# A nanobody against a YlbF family regulator

The starting design was a nanobody, a single antibody domain, and its modelled complex gave no reliable picture of how it sat on the target. That target was a YlbF family regulator from Verrucomicrobiaceae, possibly just one domain of it.

The target sequence: MTLLAEKSPVLEKTRELCAAIAGDARFVQLQKDVERFLEDDSARLMYQTVHERGEELHQKQHAGIKLAPSEIKEFESARDELLRNDVASAFLDAQGELEALQRTIAKYITTTLEIGRVPTEAELSDEGGCCGGGCGCSH

The starting nanobody: QVQLQESGGGLVQAGGSLRLSCAASGSYFRYYTMGWYRQAPGKQRELVAVISGGSTDYADSVKGRFTISRDNAKNTVYLQMDSLRPEDTAVYYCNAYLSFPPSIDYWGQGTQVTVSS

Computed backbone of the complex, before any changes:
């Protein structure tokens, strides 16, 4: 018998968690916001432009290359235009909320595996270790 | 333009407390990952605390003593520093970064924290 046996209590509760997420009206709305973005060519192009330029400038900055004022102004103009777009803003809000949900669930699971019991909210706040290998703290 | 201004630094006795503030200018503050870094004389800048959405993370050396928080209505991030030690003496910098989509890092000018024994 393993923790991942087909009828294990852990997998049964995991499926119940997924059902709660899928049936949540807020989650359904967030999915609609993502779908609207994926079908909006203008919003997608704005996002792609900011993503590509942001990545390039971020890499230059971390390599110690001084950014030209014109590059910064161009990027900030494109970013501001993206953030003013209602379809893009709703998408970014949706992605942020979905990431927060996923991160919260992952924190509960990771902390439980570490301490062998259900953590308190204080214990979740004290779980640290940013920038270990595989941590995304560099950006 | 995102501009960051730190305040709240100063001289404090070991065991004391300080609260640092970082006021951010510009729109869309809620999308940013905010952090506090510090740099002691002769050392490299190191991460102290970071907050992204509702998630926080801390350097091991400050866990249990420092608390990062944010107030999106005021565009401000805070670092509450308790049980201060002489080793916490450094210039503390506020940082802002938007990781999705990627952006450049923004830094404040820094605020000096000095902890006397």

Every structure here was predicted, and every verdict on binding was computed from those structures rather than measured. Residues were numbered sequentially along each chain, without an antibody scheme. Each mutant was built on, and compared with, the best design so far, the baseline.

## The binding loops and the target's tail

We began in CDR2 with D57S+Y58W, where neither original residue had a definable partner. With these in place, the binder was predicted to roughly match the baseline, which stayed. The new Ser57 grazed the target's Gly128, and Trp58 lay against Gly128 and Gly129. This glycine-rich tail probably offered little for a large ring to grip.

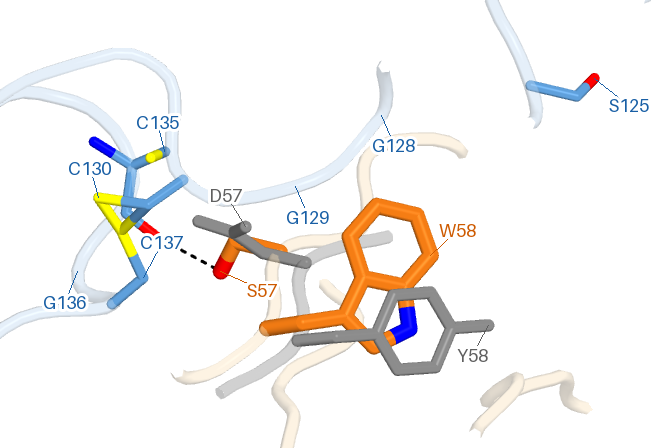
D57S+Y58W near the target's Gly128 and Gly129, with old side chains in gray, new ones in orange and target residues in blue. In every panel, a dashed line is a polar contact in that particular model; the text follows the consensus of the predictions, so the two can differ.

Y32S+I104E changed CDR1 and CDR3, again at residues with no known contacts. Predicted binding was reduced, and the pair was dropped. The mutant had no dependable pose either, so contacts could not explain the decline.

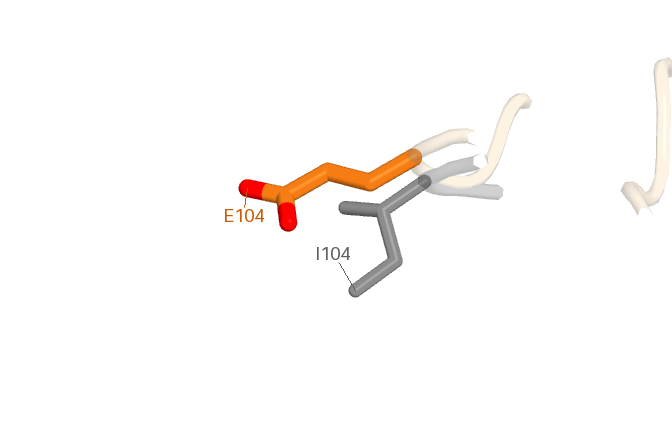
I104E, with the old binder laid onto the new pose and no target residue near enough to draw.

L98E replaced a CDR3 leucine whose partners were likewise undefined. Following this mutation, the complex showed greatly improved predicted binding, and the mutant became the baseline. The nanobody now had a recognizable pose, yet Glu98 held no consistent contact. Its negative charge may have suited the target's nearby Arg79, but direct contacts did not account for the gain.

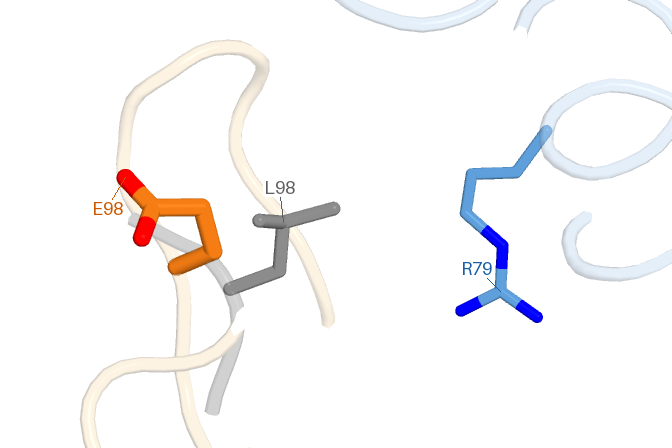
L98E beside the target's Arg79.

D57N removed the charge from the binder's Asp57, which now rested on the target's Cys130. Against the baseline, the prediction came out equivalent, and the aspartate stayed. Asn57 lay on Gly129, and the binder's Thr56 lost its backbone hydrogen bond to the target's Lys107. Apparently neither charge nor bond mattered much.

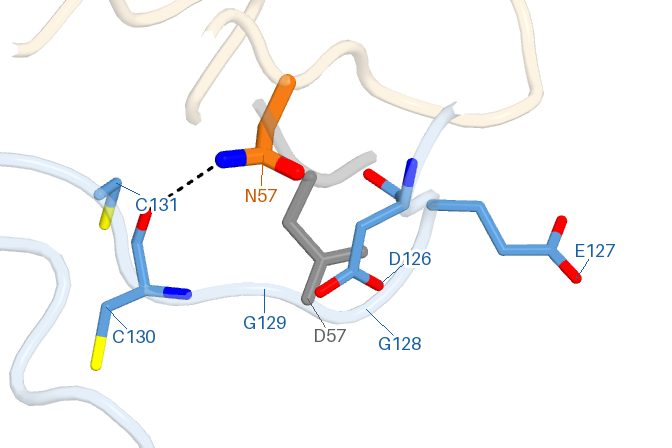
D57N along the target's Asp126 to Cys131.

## The helical face and its edges

Y97D+I104W altered two CDR3 residues: Tyr97 had rested on the target's His58, and Ile104 on its Leu57, Gln61, Leu67 and Ile72. With both in place, the binder was predicted to fall far short of the baseline and was discarded. No reliable pose survived. Tryptophan may have overfilled that largely hydrophobic patch, or aspartate may have been a poor substitute for the ring; the pair could not tell us which.

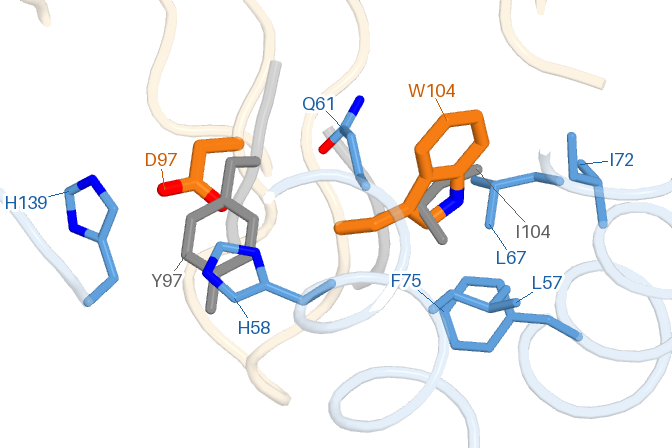
Y97D+I104W near the target's Leu57, His58, Gln61, Leu67 and Ile72.

Y32Q replaced the CDR1 tyrosine that hydrogen-bonded to the target's Arg79. Predicted binding was essentially unchanged, so the baseline stood. Gln32 found no lasting partner, and the pose shifted, costing the Thr56 bond and the packing of the binder's Tyr31 on the target's Leu83. The tyrosine's hydrogen bond seemed dispensable.

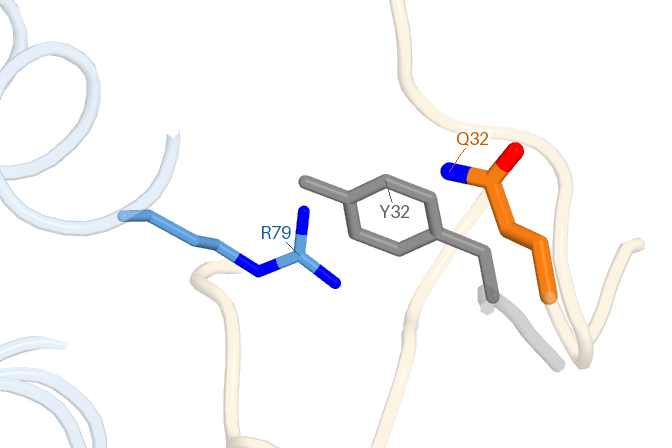
Y32Q beside the target's Arg79.

Y32E+D57S changed that same tyrosine along with the aspartate lying on the target's Cys130. The modelled complex bound about as well as before, and neither mutation was kept. Glu32 formed no steady salt bridge with Arg79, while Ser57 merely brushed the tail. In a shifted pose, the binder's Ser27 gained a hydrogen bond to the target's Asp80, but Tyr28 lost its packing there, and the Tyr31 and Thr56 contacts went again. Gains and losses may have offset each other.

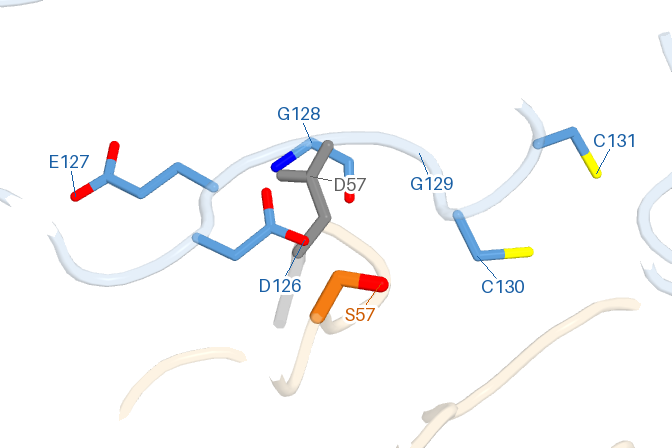
D57S near the target's Gly128, Gly129 and Cys130.

D57S alone shortened the side chain that touched the target's Cys130. The computed comparison was a tie, leaving the baseline intact. Ser57 only skimmed the target's Glu127, and the Thr56 bond was again missing, which suggested a loose attachment to the tail.

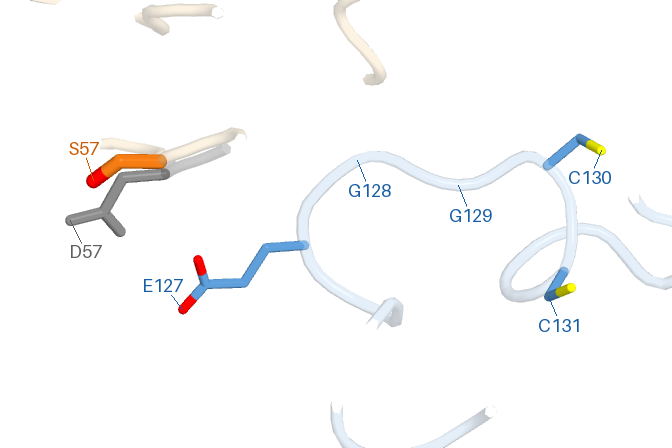
D57S near the target's Glu127 to Cys131.

S55D+I104P changed the binder's Ser55, which lay against the target's Arg103, and Ile104, on the patch around the target's Leu57. With this pair, the binder was predicted to outperform the baseline, and both were carried forward alongside L98E. Asp55 formed salt bridges with the target's Arg103 and Lys107, while Pro104 packed on its Leu57 and Phe75. The Thr56 bond disappeared, as did one from the binder's Asp105 to the target's His58. Charge pairing and a stiffer CDR3 were both plausible causes, but neither was isolated.

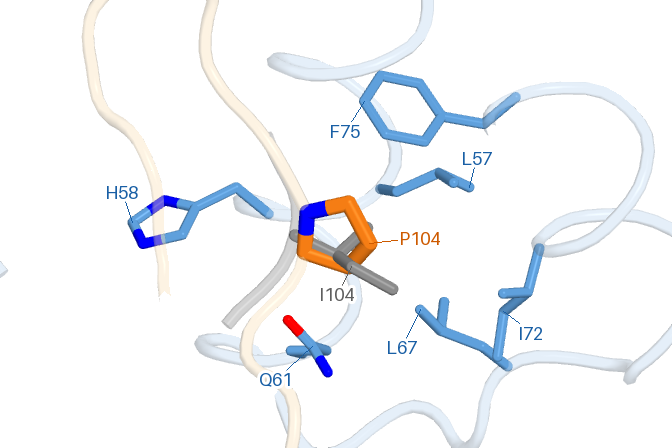
I104P among the target's Leu57, Leu67, Ile72 and Phe75.

P102M+S103M lengthened two CDR3 side chains: Pro102 had packed on the target's His51 and Glu55, and Ser103 on its Phe75. Predicted binding fell sharply, and the pair was rejected. Met102 kept those partners, reached Gly54 and His58, and made a backbone hydrogen bond to His51; Met103 stayed on Phe75. But the pose moved, pulling the binder's Gln1 off the target's Glu76 and Tyr97 off Ser138. The added bulk or lost rigidity may have disturbed the loop's fit, despite the extra contacts.

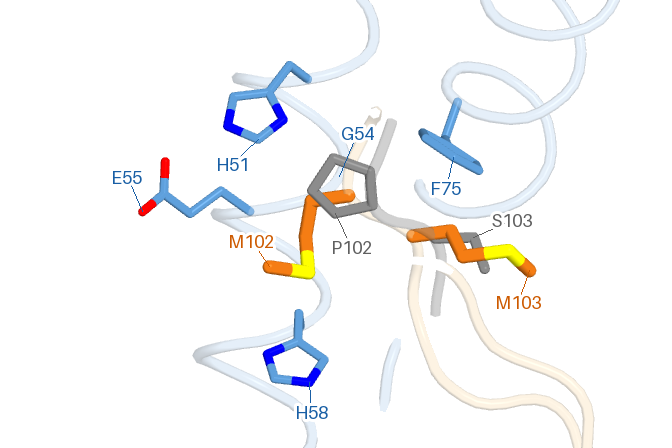
P102M+S103M against the target's His51, Gly54, Glu55, His58 and Phe75.

## Along the rim and across CDR3

D57N+N95S paired Asp57, now packed on the target's Cys131 and hydrogen-bonded to its backbone, with Asn95, which had no regular contact at the base of CDR3. The modelled complex showed severely impaired binding, and the baseline was retained. The pose became uncertain. Since D57N had been harmless earlier, suspicion fell on N95S, perhaps through an effect on the loop's shape.

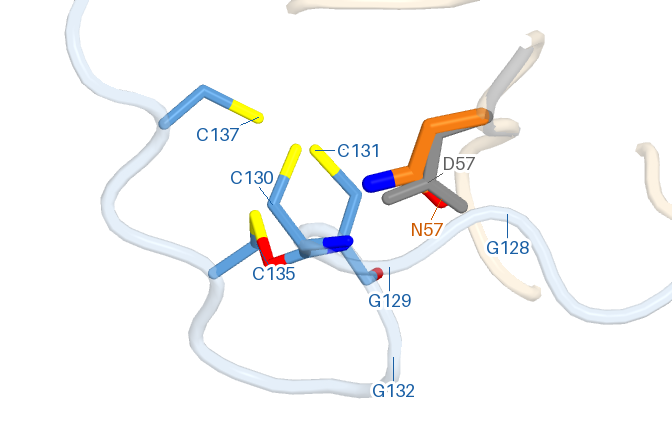
D57N, laid onto the earlier design's pose, near the target's Cys130 and Cys131.

D57W put a large ring in place of the aspartate bonded to the target's Cys131. It was predicted to be on a par with the baseline and was not adopted. Trp57 lay on the target's Gly129, the binder's Val50 picked up Cys130, and Tyr97 left Ser138. The tail seemed simply to rearrange.

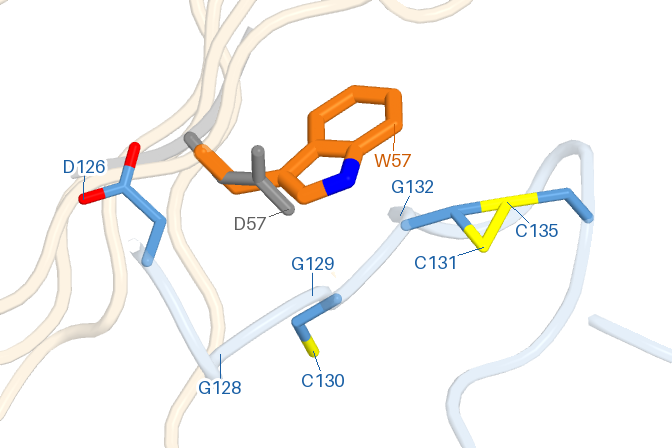
D57W near the target's Gly129, Cys130 and Cys131.

Y31H+Y58H replaced Tyr31, which packed on and hydrogen-bonded to the target's Asp93, and Tyr58, which had no steady partner. With both histidines, the binder matched the baseline in the prediction, and the tyrosines stayed. His31 only brushed the target's Leu83 and Asp93, and His58 its Gly128, while the binder's Tyr97 gained a hydrogen bond to the backbone of Gly136. Neither replaced tyrosine looked essential.

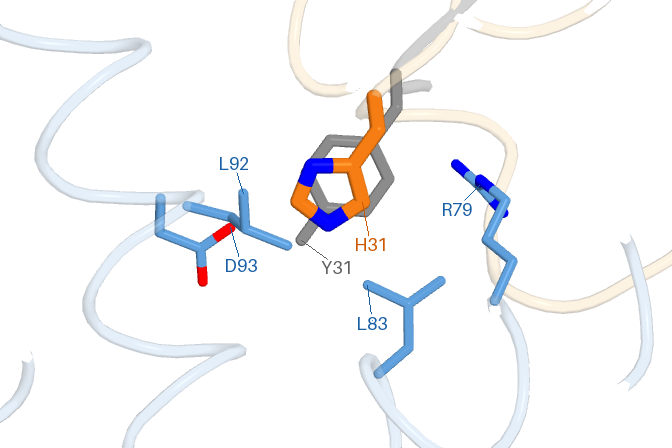
Y31H near the target's Leu83 and Asp93.

T56V+D105E changed Thr56, which grazed the target's Ser125, Gly128 and Gly129, and Asp105, whose backbone bonded to its Gln61. Computed binding stayed about level, so neither was retained. Val56 lightly touched the target's Lys107 and Ser125. Glu105 kept the backbone bond and added a hydrogen bond to His62, possibly too exposed to water to help.

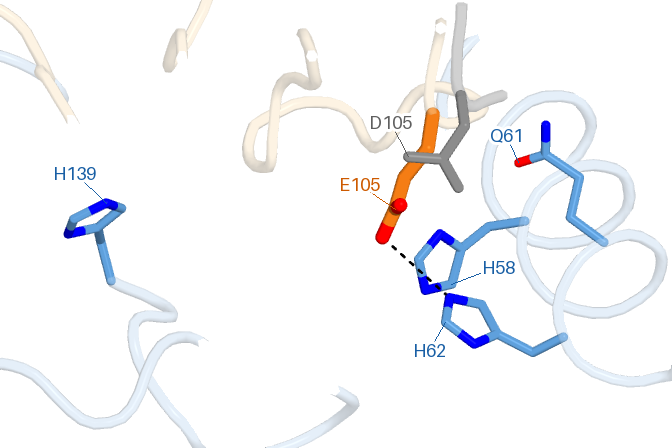
D105E near the target's Gln61 and His62.

D57N then returned alone, replacing the aspartate that held the target's Cys131. The complex showed no real change in predicted binding, and the baseline remained. Asn57 had no stable contact, and Tyr97 again left the target's Ser138. This implicated N95S, alone or in combination, in the earlier collapse.

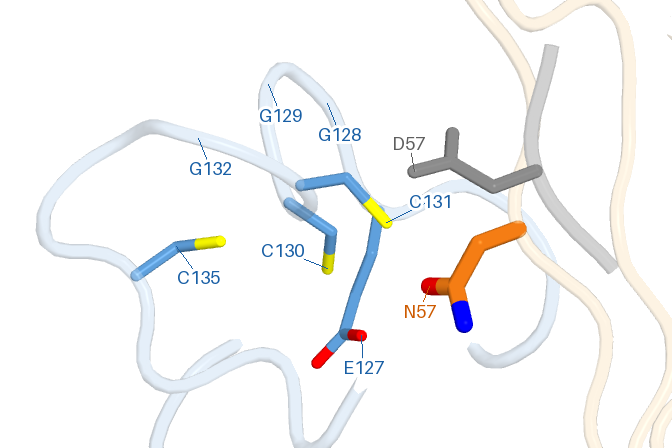
D57N along the target's Glu127 to Gly132.

F100H+P101L changed the tip of CDR3. Phe100 had packed on the target's Tyr47, Phe91, Leu92 and Gln95, and Pro101 on its Tyr47, Val50 and His51. The prediction put this mutant far ahead, and it became the baseline. His100 just skimmed Leu92 and Gly96, while Leu101 kept the proline's partners and added Leu82 and Leu92. The backbones of the binder's Ser27 and Tyr28 bonded to the target's Arg79, and Tyr28 reached Arg84, although the Gln1–Glu76 and Tyr97–Ser138 packing was lost. Leucine plausibly filled the hydrophobic pocket better, perhaps using room freed by histidine, but the two were never separated.

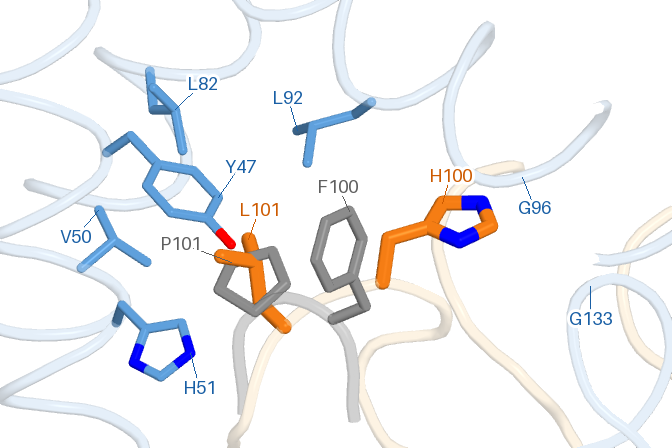
F100H+P101L among the target's Tyr47, Val50, His51, Leu82 and Leu92.

## The whole interface

The best design carried S55D+L98E+F100H+P101L+I104P. It was predicted to bind far better than the start, with a confidently modelled interface.

Its sequence: QVQLQESGGGLVQAGGSLRLSCAASGSYFRYYTMGWYRQAPGKQRELVAVISGGDTDYADSVKGRFTISRDNAKNTVYLQMDSLRPEDTAVYYCNAYESHLPSPDYWGQGTQVTVSS

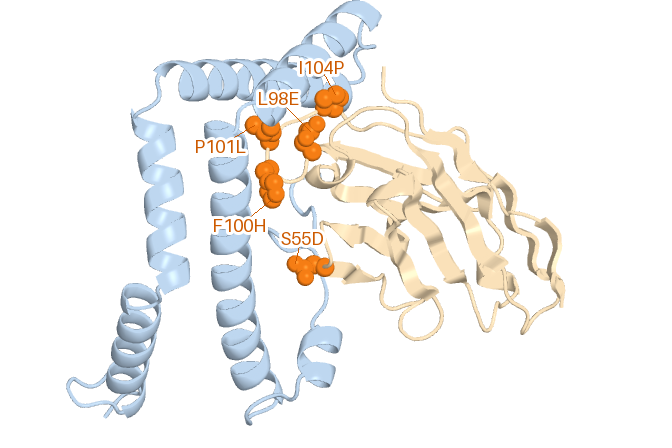
The final complex, with the target in pale blue, the binder in pale orange and side chains that differ from the start as orange spheres.

What did this target want? The predictions favored a CDR3 laid across its helices, with leucine at binder position 101 in the pocket formed by the target's Tyr47, Val50, His51, Leu82 and Leu92, and histidine beside it at 100. Compact residues followed: Pro102 against the target's His51, Gly54 and Glu55, Ser103 on Phe75, and Pro104 on Leu57, Leu67 and Phe75.

They also favored acids facing the target's arginines. The binder's Glu98, the only mutation that helped on its own, ended in a salt bridge with Arg79, and Asp55 paired with Arg103. CDR1 added backbone bonds to Arg79 and a salt bridge from Arg30 to the target's Asp93.

Substitutions at binder positions 56 to 58, toward the tail, brought no predicted gain, nor did those at 31, 32 and 105. The changes to avoid, each seen only in a pair, were methionines at 102 and 103, tryptophan at 104 with aspartate at 97, glutamate at 104 with serine at 32, and probably serine in place of Asn95.